The target is the sulfurtransferase complex subunit TusD from Gammaproteobacteria.

Target sequence: MRFALLVTAAPDQEAAFLAWRFADAALAEGHEIVRVFFAGAGVAHGNLLSTPPRDETPLTARWQRLQEEHDIELVVCVAAALRRGVVDDLNARSWELPAANLAVGFLISGLGQLAEAQLEADRLVTFPG

Starting minibinder: GLSEEEEEFLKELAAILKEYGFSEEYIDAFVAFQRGEVPEDYIKPAETVEEAIKLAEKGPEELGKDAKFVQVIFKDGKSIVFPVPAK

Predicted complex (target, then binder):
Amino acid sequence: MRFALLVTAAPDQEAAFLAWRFADAALAEGHEIVRVFFAGAGVAHGNLLSTPPRDETPLTARWQRLQEEHDIELVVCVAAALRRGVVDDLNARSWELPAANLAVGFLISGLGQLAEAQLEADRLVTFPG
Amino acid sequence: GLSEEEEEFLKELAAILKEYGFSEEYIDAFVAFQRGEVPEDYIKPAETVEEAIKLAEKGPEELGKDAKFVQVIFKDGKSIVFPVPAK
Repeated sequence: MRFALLVTAAPDQEAAFLAWRFADAALAEGHEIVRVFFAGAGVAHGNLLSTPPRDETPLTARWQRLQEEHDIELVVCVAAALRRGVVDDLNARSWELPAANLAVGFLISGLGQLAEAQLEADRLVTFPG
Repeated sequence: GLSEEEEEFLKELAAILKEYGFSEEYIDAFVAFQRGEVPEDYIKPAETVEEAIKLAEKGPEELGKDAKFVQVIFKDGKSIVFPVPAK
């Protein structure tokens, strides 16, 4: 089965952890994750500076591991990202910012990437905040 | 109700889905689903991600309908699964 995931939950919300668990379990069962699309508050998943208190593994790092192991596409919505200060090298140069903070393995792109995922996937699974 | 940002997101996504050739029936169902405006007959609770995966696999087949796409939402610690029309 081919899944697309839409994650609008922030990394500190239960649904965000459930999204990662869904992806991890689906991949372990031999399903495919076509794309994970982070929108709204969910774009914080792509912020490499996301550091939870205590010794918890950040969800950003958990997603990076899945991306590395399974070559899944992790896409952060450009409008929501810019609104929330999540930027890649291209956006940092374009806006003359001192640095980029997009975590390795994440891509900033538009809603066309979500629409394409809805076209390619057999199922869309949504994780709201 | 949805926030202003969420409303704007859905409006923009609906327009893009139309450009990608999705039917009005599909887009209306998707928008209604994102607003929580779904028939209760289509709501299937799941308490684990494993249950949600199984529901998502069997959605159209379980409902005995022509729908080829099933959306799953986790809401309030539960998943919601319902069929939507094919593209």

All structures and effects described here came from computational prediction, and none was confirmed by experiment.

The first round combined F30I and A56Y in the binder. F30, in helix 2, lay against target L124, while A56, in helix 3, touched target F3 and hydrogen-bonded through its backbone to R123. The pair was predicted to destabilize the complex severely, and the starting design remained the running best. I30 still met L124, and Y56 contacted target F3, R123 and V125 and hydrogen-bonded to the L124 backbone. The bulky tyrosine may have fitted poorly, or the ring at 30 may have been missed.

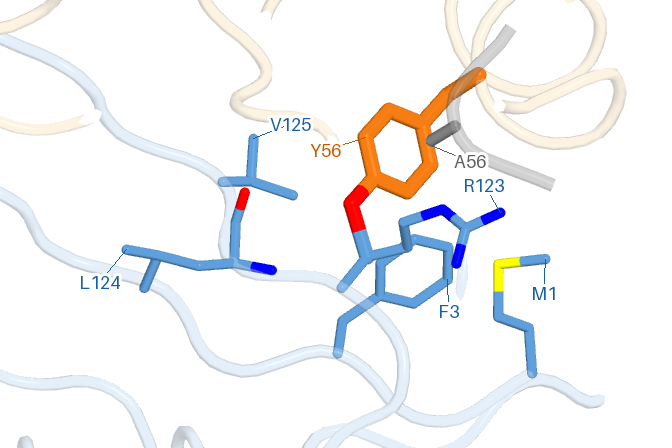
A56Y beside target F3, R123, L124 and V125, with the old side chain gray, the new one orange and target residues blue. Each close-up shows one of several predicted models, with close polar atoms joined by dashes; the text counts only contacts that most of the models share.

Round 2 paired Y20L with A52D. Y20, in helix 1, covered target G112, A115 and E116, and A52, in helix 3, touched target F22. These substitutions were predicted to be damaging and were dropped. The binder shifted, L20 kept A115 and E116 but lost G112, and D52 remained against F22. Placing a carboxylate against a hydrophobic ring may have been costly, though neither change was tested alone.

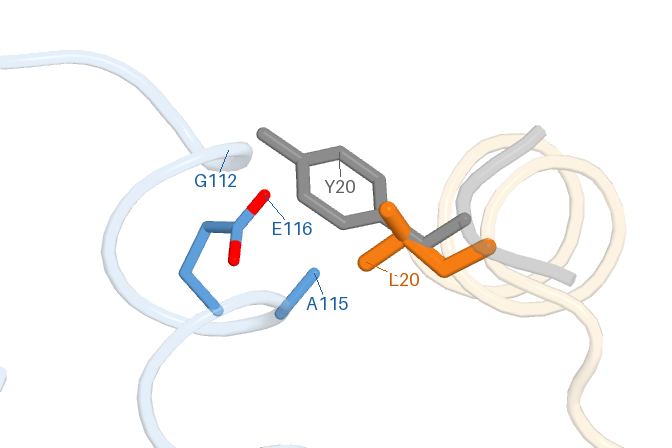
Y20L with target G112, A115 and E116.

Round 3 introduced L13M and E62I. L13, in helix 1, rested on target L114, whereas loop residue E62 had no lasting partner on the target. Together they were predicted to stabilize the complex, and the variant became the running best. M13 reached target L111, L114 and A115, while I62 stayed clear of the target. Flexible methionine may have suited this hydrophobic patch, but the gain could be credited only to the pair.

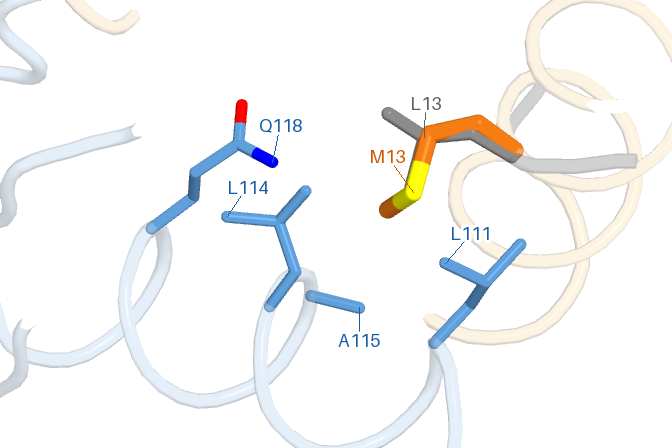
L13M among target L111, L114, A115 and Q118.

In round 4, Y20K replaced a tyrosine that touched target G112, A115 and E116 and hydrogen-bonded to E116. The substitution was predicted to be tolerated, leaving the running best unchanged. K20 lay along target A115, E116 and L119 and formed a salt bridge with E116. Like tyrosine, and unlike the earlier leucine, lysine offers a polar tip on a nonpolar stem, which may explain why it could stand in.

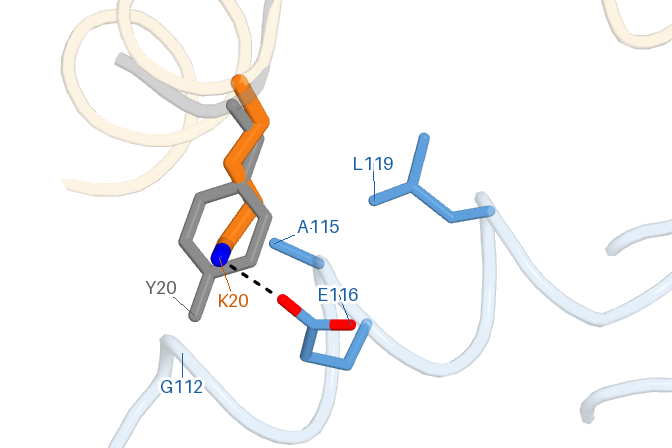
Y20K near target G112, A115, E116 and L119.

Round 5 brought together E12Y and E57Q. E12, in helix 1, grazed target L111. E57, in helix 3, contacted target M1 and H31 and made a backbone hydrogen bond to R123. The combination was predicted to be highly damaging and was discarded. The variant could not be placed reliably on the target, so there were no new contacts to explain the loss or divide the blame.

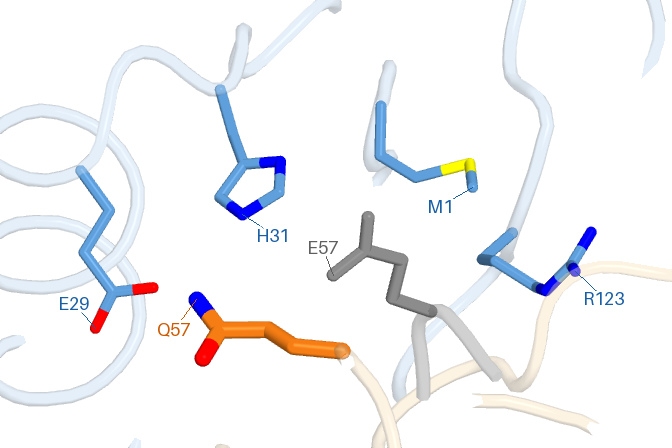
E57Q laid onto the earlier design's pose, with target M1, E29, H31 and R123.

Round 6 tested V84I, at a loop position without a persistent target contact. No appreciable change in stability was predicted, and valine was retained. I84 also found no regular partner, so its extra methylene group probably had little to act on.

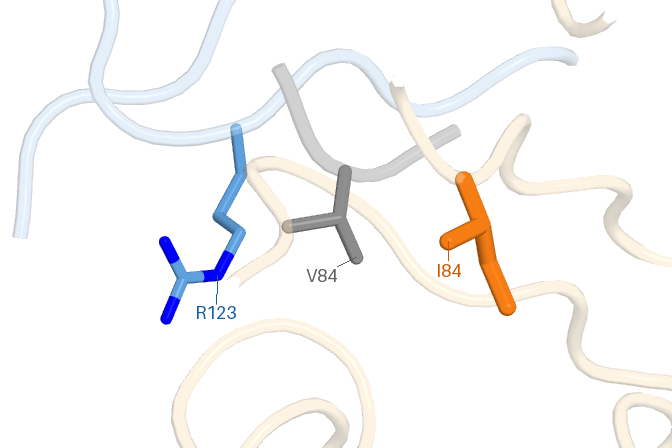
V84I shown with target R123.

Round 7 made the substitution K78N in strand 3, where the lysine had no consistent contact with the target at that stage. It was predicted to be tolerated, without displacing the running best. N78 was similarly unengaged, suggesting that this design depended little on the positive charge there.

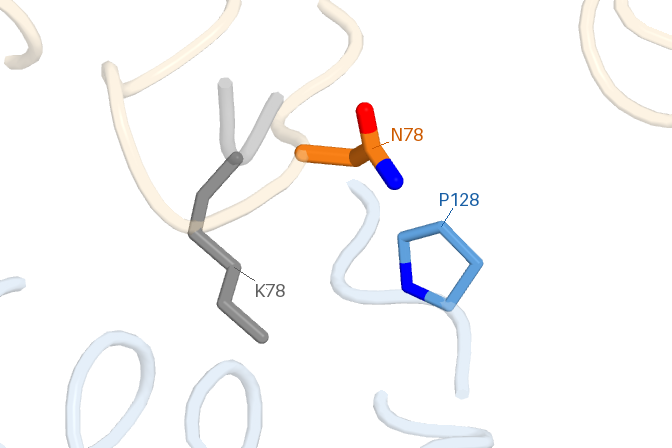
K78N and target P128, with the old binder laid onto the new pose.

Round 8 combined F22W with F30I. The binder's F22, in the loop after helix 1, lay against target Q118 and L119, and F30 touched Q118 and L124. A large destabilization was predicted, and neither substitution was kept. W22 touched and hydrogen-bonded to Q118 but lost L119, I30 only brushed L124 and T126, and binder Y26 lost its hydrogen bond to Q118. Both variants containing F30I had fared badly, which hinted that the phenylalanine mattered, although each carried another change.

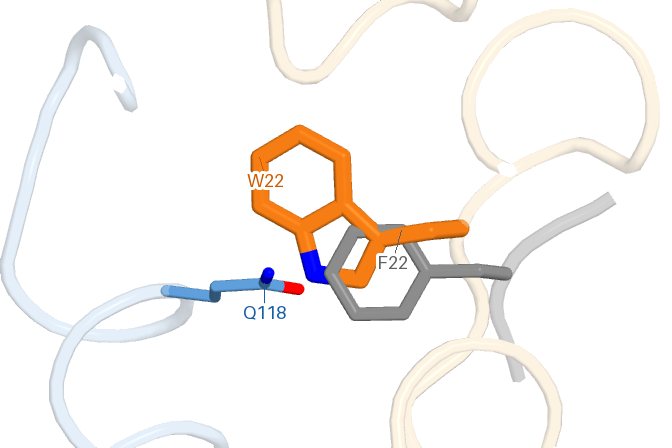
F22W and target Q118, with the old binder laid onto the new pose.

In round 9, E5R reversed a charge in helix 1. E5 had leaned on target R83 and formed salt bridges with R83 and R84. This substitution was predicted to destabilize the complex sharply, so glutamate stayed. No dependable binding arrangement emerged. The likely cause was electrostatic, since attraction to the target's arginines would have given way to repulsion.

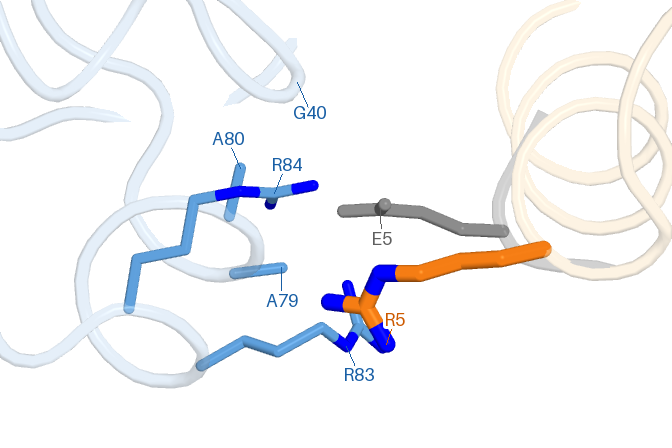
E5R laid onto the earlier design's pose, near target G40, A80, R83 and R84.

Round 10 tried P83D in strand 3, where the proline rested against target L124. The substitution was predicted to be advantageous and joined L13M and E62I in the running best. D83 kept that contact and added a backbone-to-backbone hydrogen bond with L124. Proline lacks the amide hydrogen used in strand pairing, so replacing it plausibly helped the binder pair with the target's strand. Binder E57 also gained a hydrogen bond to target H31.

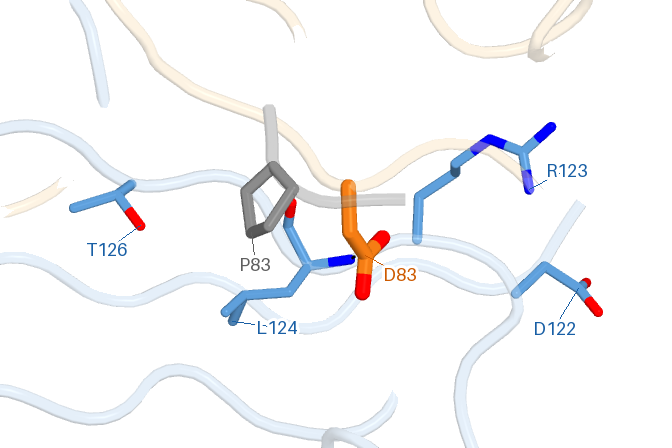
P83D alongside target D122, R123, L124 and T126.

Round 11 paired the reversion M13L with K87R. M13 touched target L111 and L114, while the terminal K87 skimmed A121 and D122. The pair was predicted to be tolerated, and the running best stood. L13 retained only L114, and R87 settled against target L119. Either the arginine offset a loss, or methionine mattered less than its contacts in round 3 had suggested.

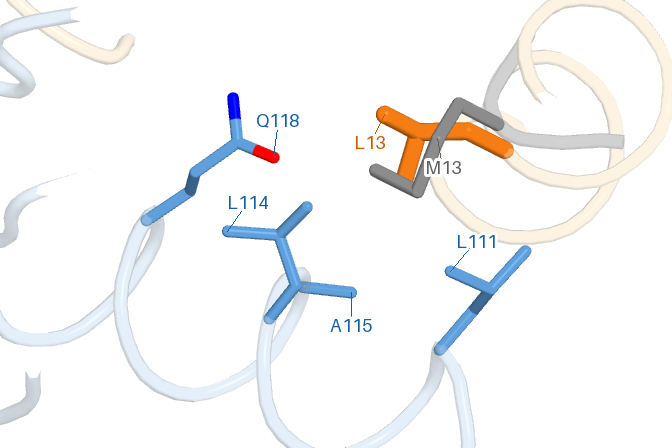
M13L with target L111, L114, A115 and Q118.

Round 12 made the substitutions F9L and I53A. F9, in helix 1, contacted target L6, L111 and L114, and I53, in helix 3, nestled among target F3, F22, A25 and A26. The variant was predicted to be strongly damaging and was set aside. L9 touched only target A39, and A53 only target F22. Shrinking both side chains probably left hydrophobic surface poorly filled, though their separate costs were unknown.

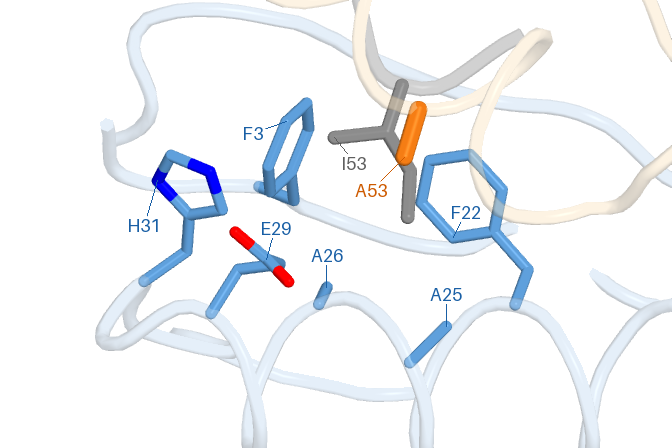
I53A among target F3, F22, A25 and A26.

Round 13 combined D83I and V84L. D83 touched target L124 and paired with its backbone, while V84 now lightly brushed target R123. These changes were predicted to destabilize the complex and were not carried forward. I83 lost the backbone bond and made only glancing contact with L124, and L84 stayed marginal to R123. Isoleucine also has an amide hydrogen, so removing proline apparently did not guarantee pairing, although V84L may have interfered.

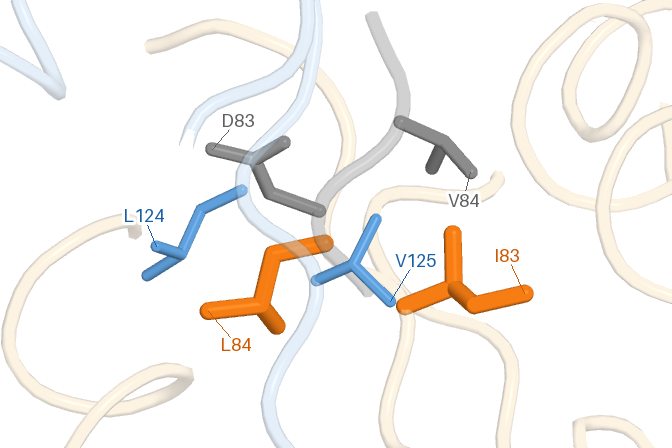
D83I and V84L with target L124 and V125, the old binder laid onto the new pose.

Round 14 examined E57M. E57 touched target M1 and H31 and hydrogen-bonded to H31, while sitting near the like charge of target E29. The substitution was predicted to be damaging, and glutamate was kept. M57 still touched M1 and H31 and made a backbone hydrogen bond to target R123, but the bond to H31 was gone. That polar interaction may have been worth more than relief from the nearby negative charge.

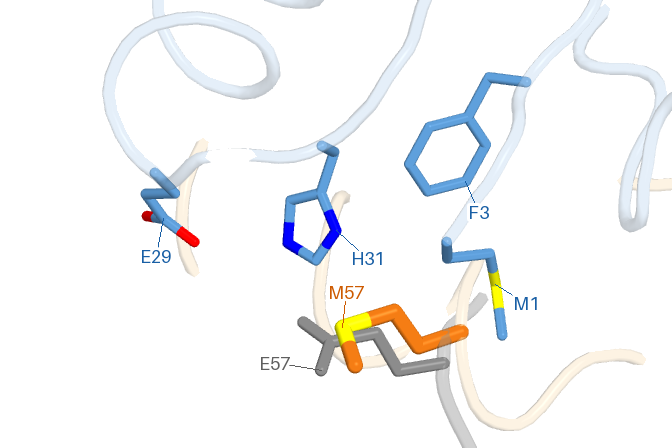
E57M near target M1, F3, E29 and H31.

In round 15, V49L lengthened a helix 3 side chain that lay against target R21 and F22. The prediction was a less stable complex, so valine remained. L49 additionally reached target A25, but binder E50 came close to the like-charged target E29, and E57 lost its bond to H31. The larger residue may have nudged the helix out of its preferred position.

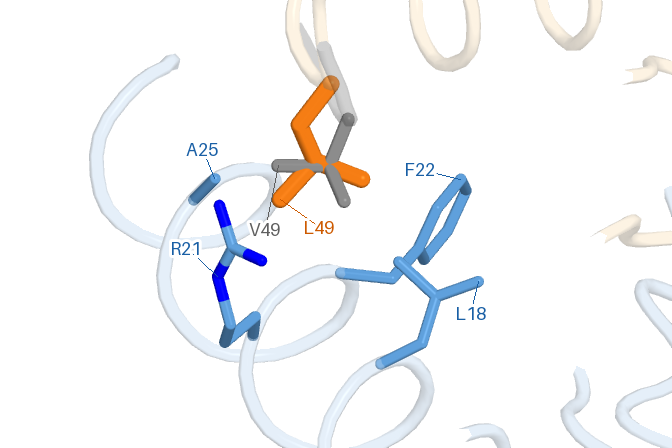
V49L beside target L18, R21, F22 and A25.

Round 16 introduced P60R in a loop, where the proline had no sustained target contact. It was predicted to be tolerated but was not adopted. R60 gained no stable partner either, consistent with a peripheral position. Binder Y20 lost its hydrogen bond to target E116, and K78 lost a salt bridge it had by then formed with target E14, with no clear net effect.

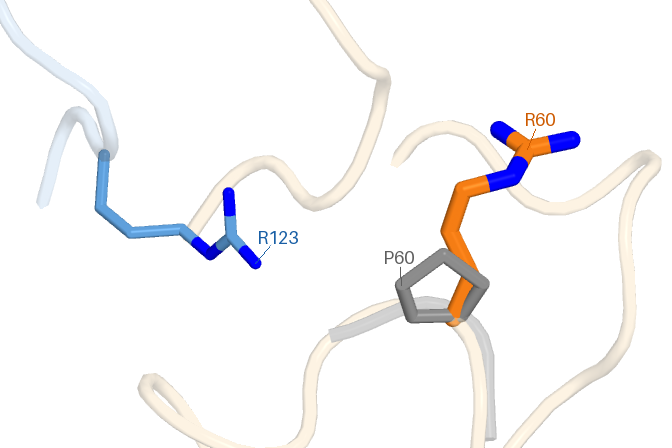
P60R shown with target R123.

Round 17 tested E57F, replacing the glutamate that touched target M1 and hydrogen-bonded to H31. This was predicted to be very damaging, and the running best held. F57 spread across target F3, F22, A26, E29 and H31, without the hydrogen bond. Meanwhile binder I53 lost target A26, and A56 lost target F3. The ring probably crowded out its neighbors, which would explain why it fared worse than the more flexible methionine.

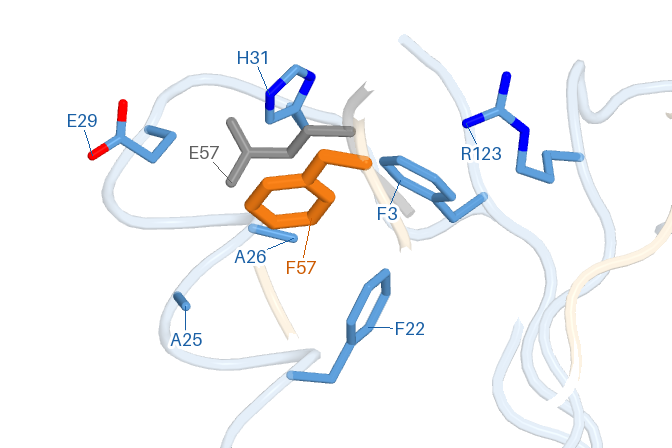
E57F with target F3, F22, A26, E29 and H31, the old binder laid onto the new pose.

Round 18 made the substitution Y26F in helix 2, where the tyrosine hydrogen-bonded to target Q118. It was predicted to destabilize the complex and was rejected. F26 made only faint contact with Q118. Since the side chains differ by just a hydroxyl, the lost hydrogen bond was the likeliest cause.

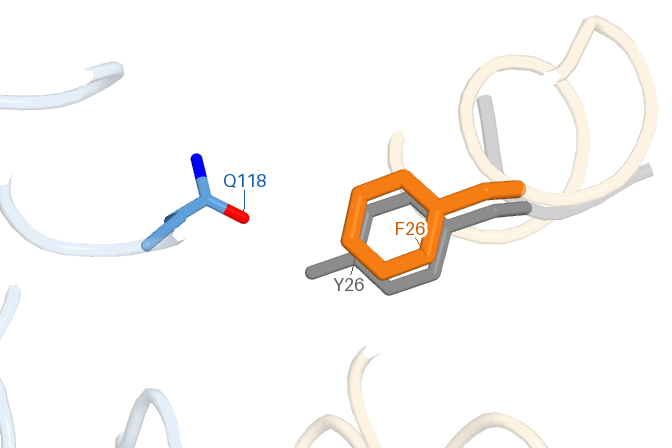
Y26F and target Q118.

The best design overall was the one from round 10, carrying L13M, E62I and P83D. It was predicted to form a far more stable complex than the starting design, with a confidently modelled interface.

Final sequence: GLSEEEEEFLKEMAAILKEYGFSEEYIDAFVAFQRGEVPEDYIKPAETVEEAIKLAEKGPEILGKDAKFVQVIFKDGKSIVFDVPAK

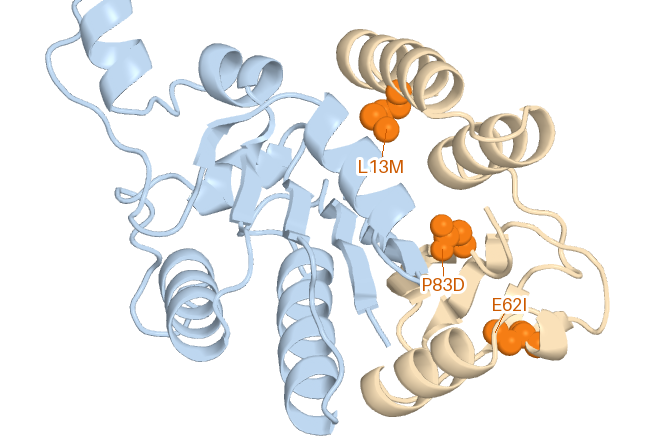
The whole final complex, with the target pale blue, the binder pale orange and side chains that differ from the start as orange spheres.

Overall, the predictions favored hydrophobic side chains on two parts of TusD. Binder F9, methionine or leucine at 13, I16 and L17 covered the patch formed by target L6, L111, L114 and A115. Binder V49, I53 and A56 fitted the surface around target F3, R21, F22, A25 and A26. Phenylalanines at binder positions 22 and 30 met target L119 and L124, respectively. Evidence for the residues at 9, 22, 30, 53 and 56 came only from paired substitutions, and 16 and 17 were never varied.

Among polar interactions, the predictions favored glutamate at binder position 5 for target R83 and R84, tyrosine at 26 for Q118, glutamate at 57 for H31, and tyrosine or lysine at 20 for E116. They also favored backbone pairing of binder V81 and D83 with target T126 and L124, with aspartate the best residue tried at 83. The changes to avoid were a positive charge at 5, loss of the hydroxyl at 26, hydrophobic replacements at 57 and extra bulk at 49. Touching more of the target was not enough, as L49 and F57 both widened their contacts and were still predicted to destabilize the complex.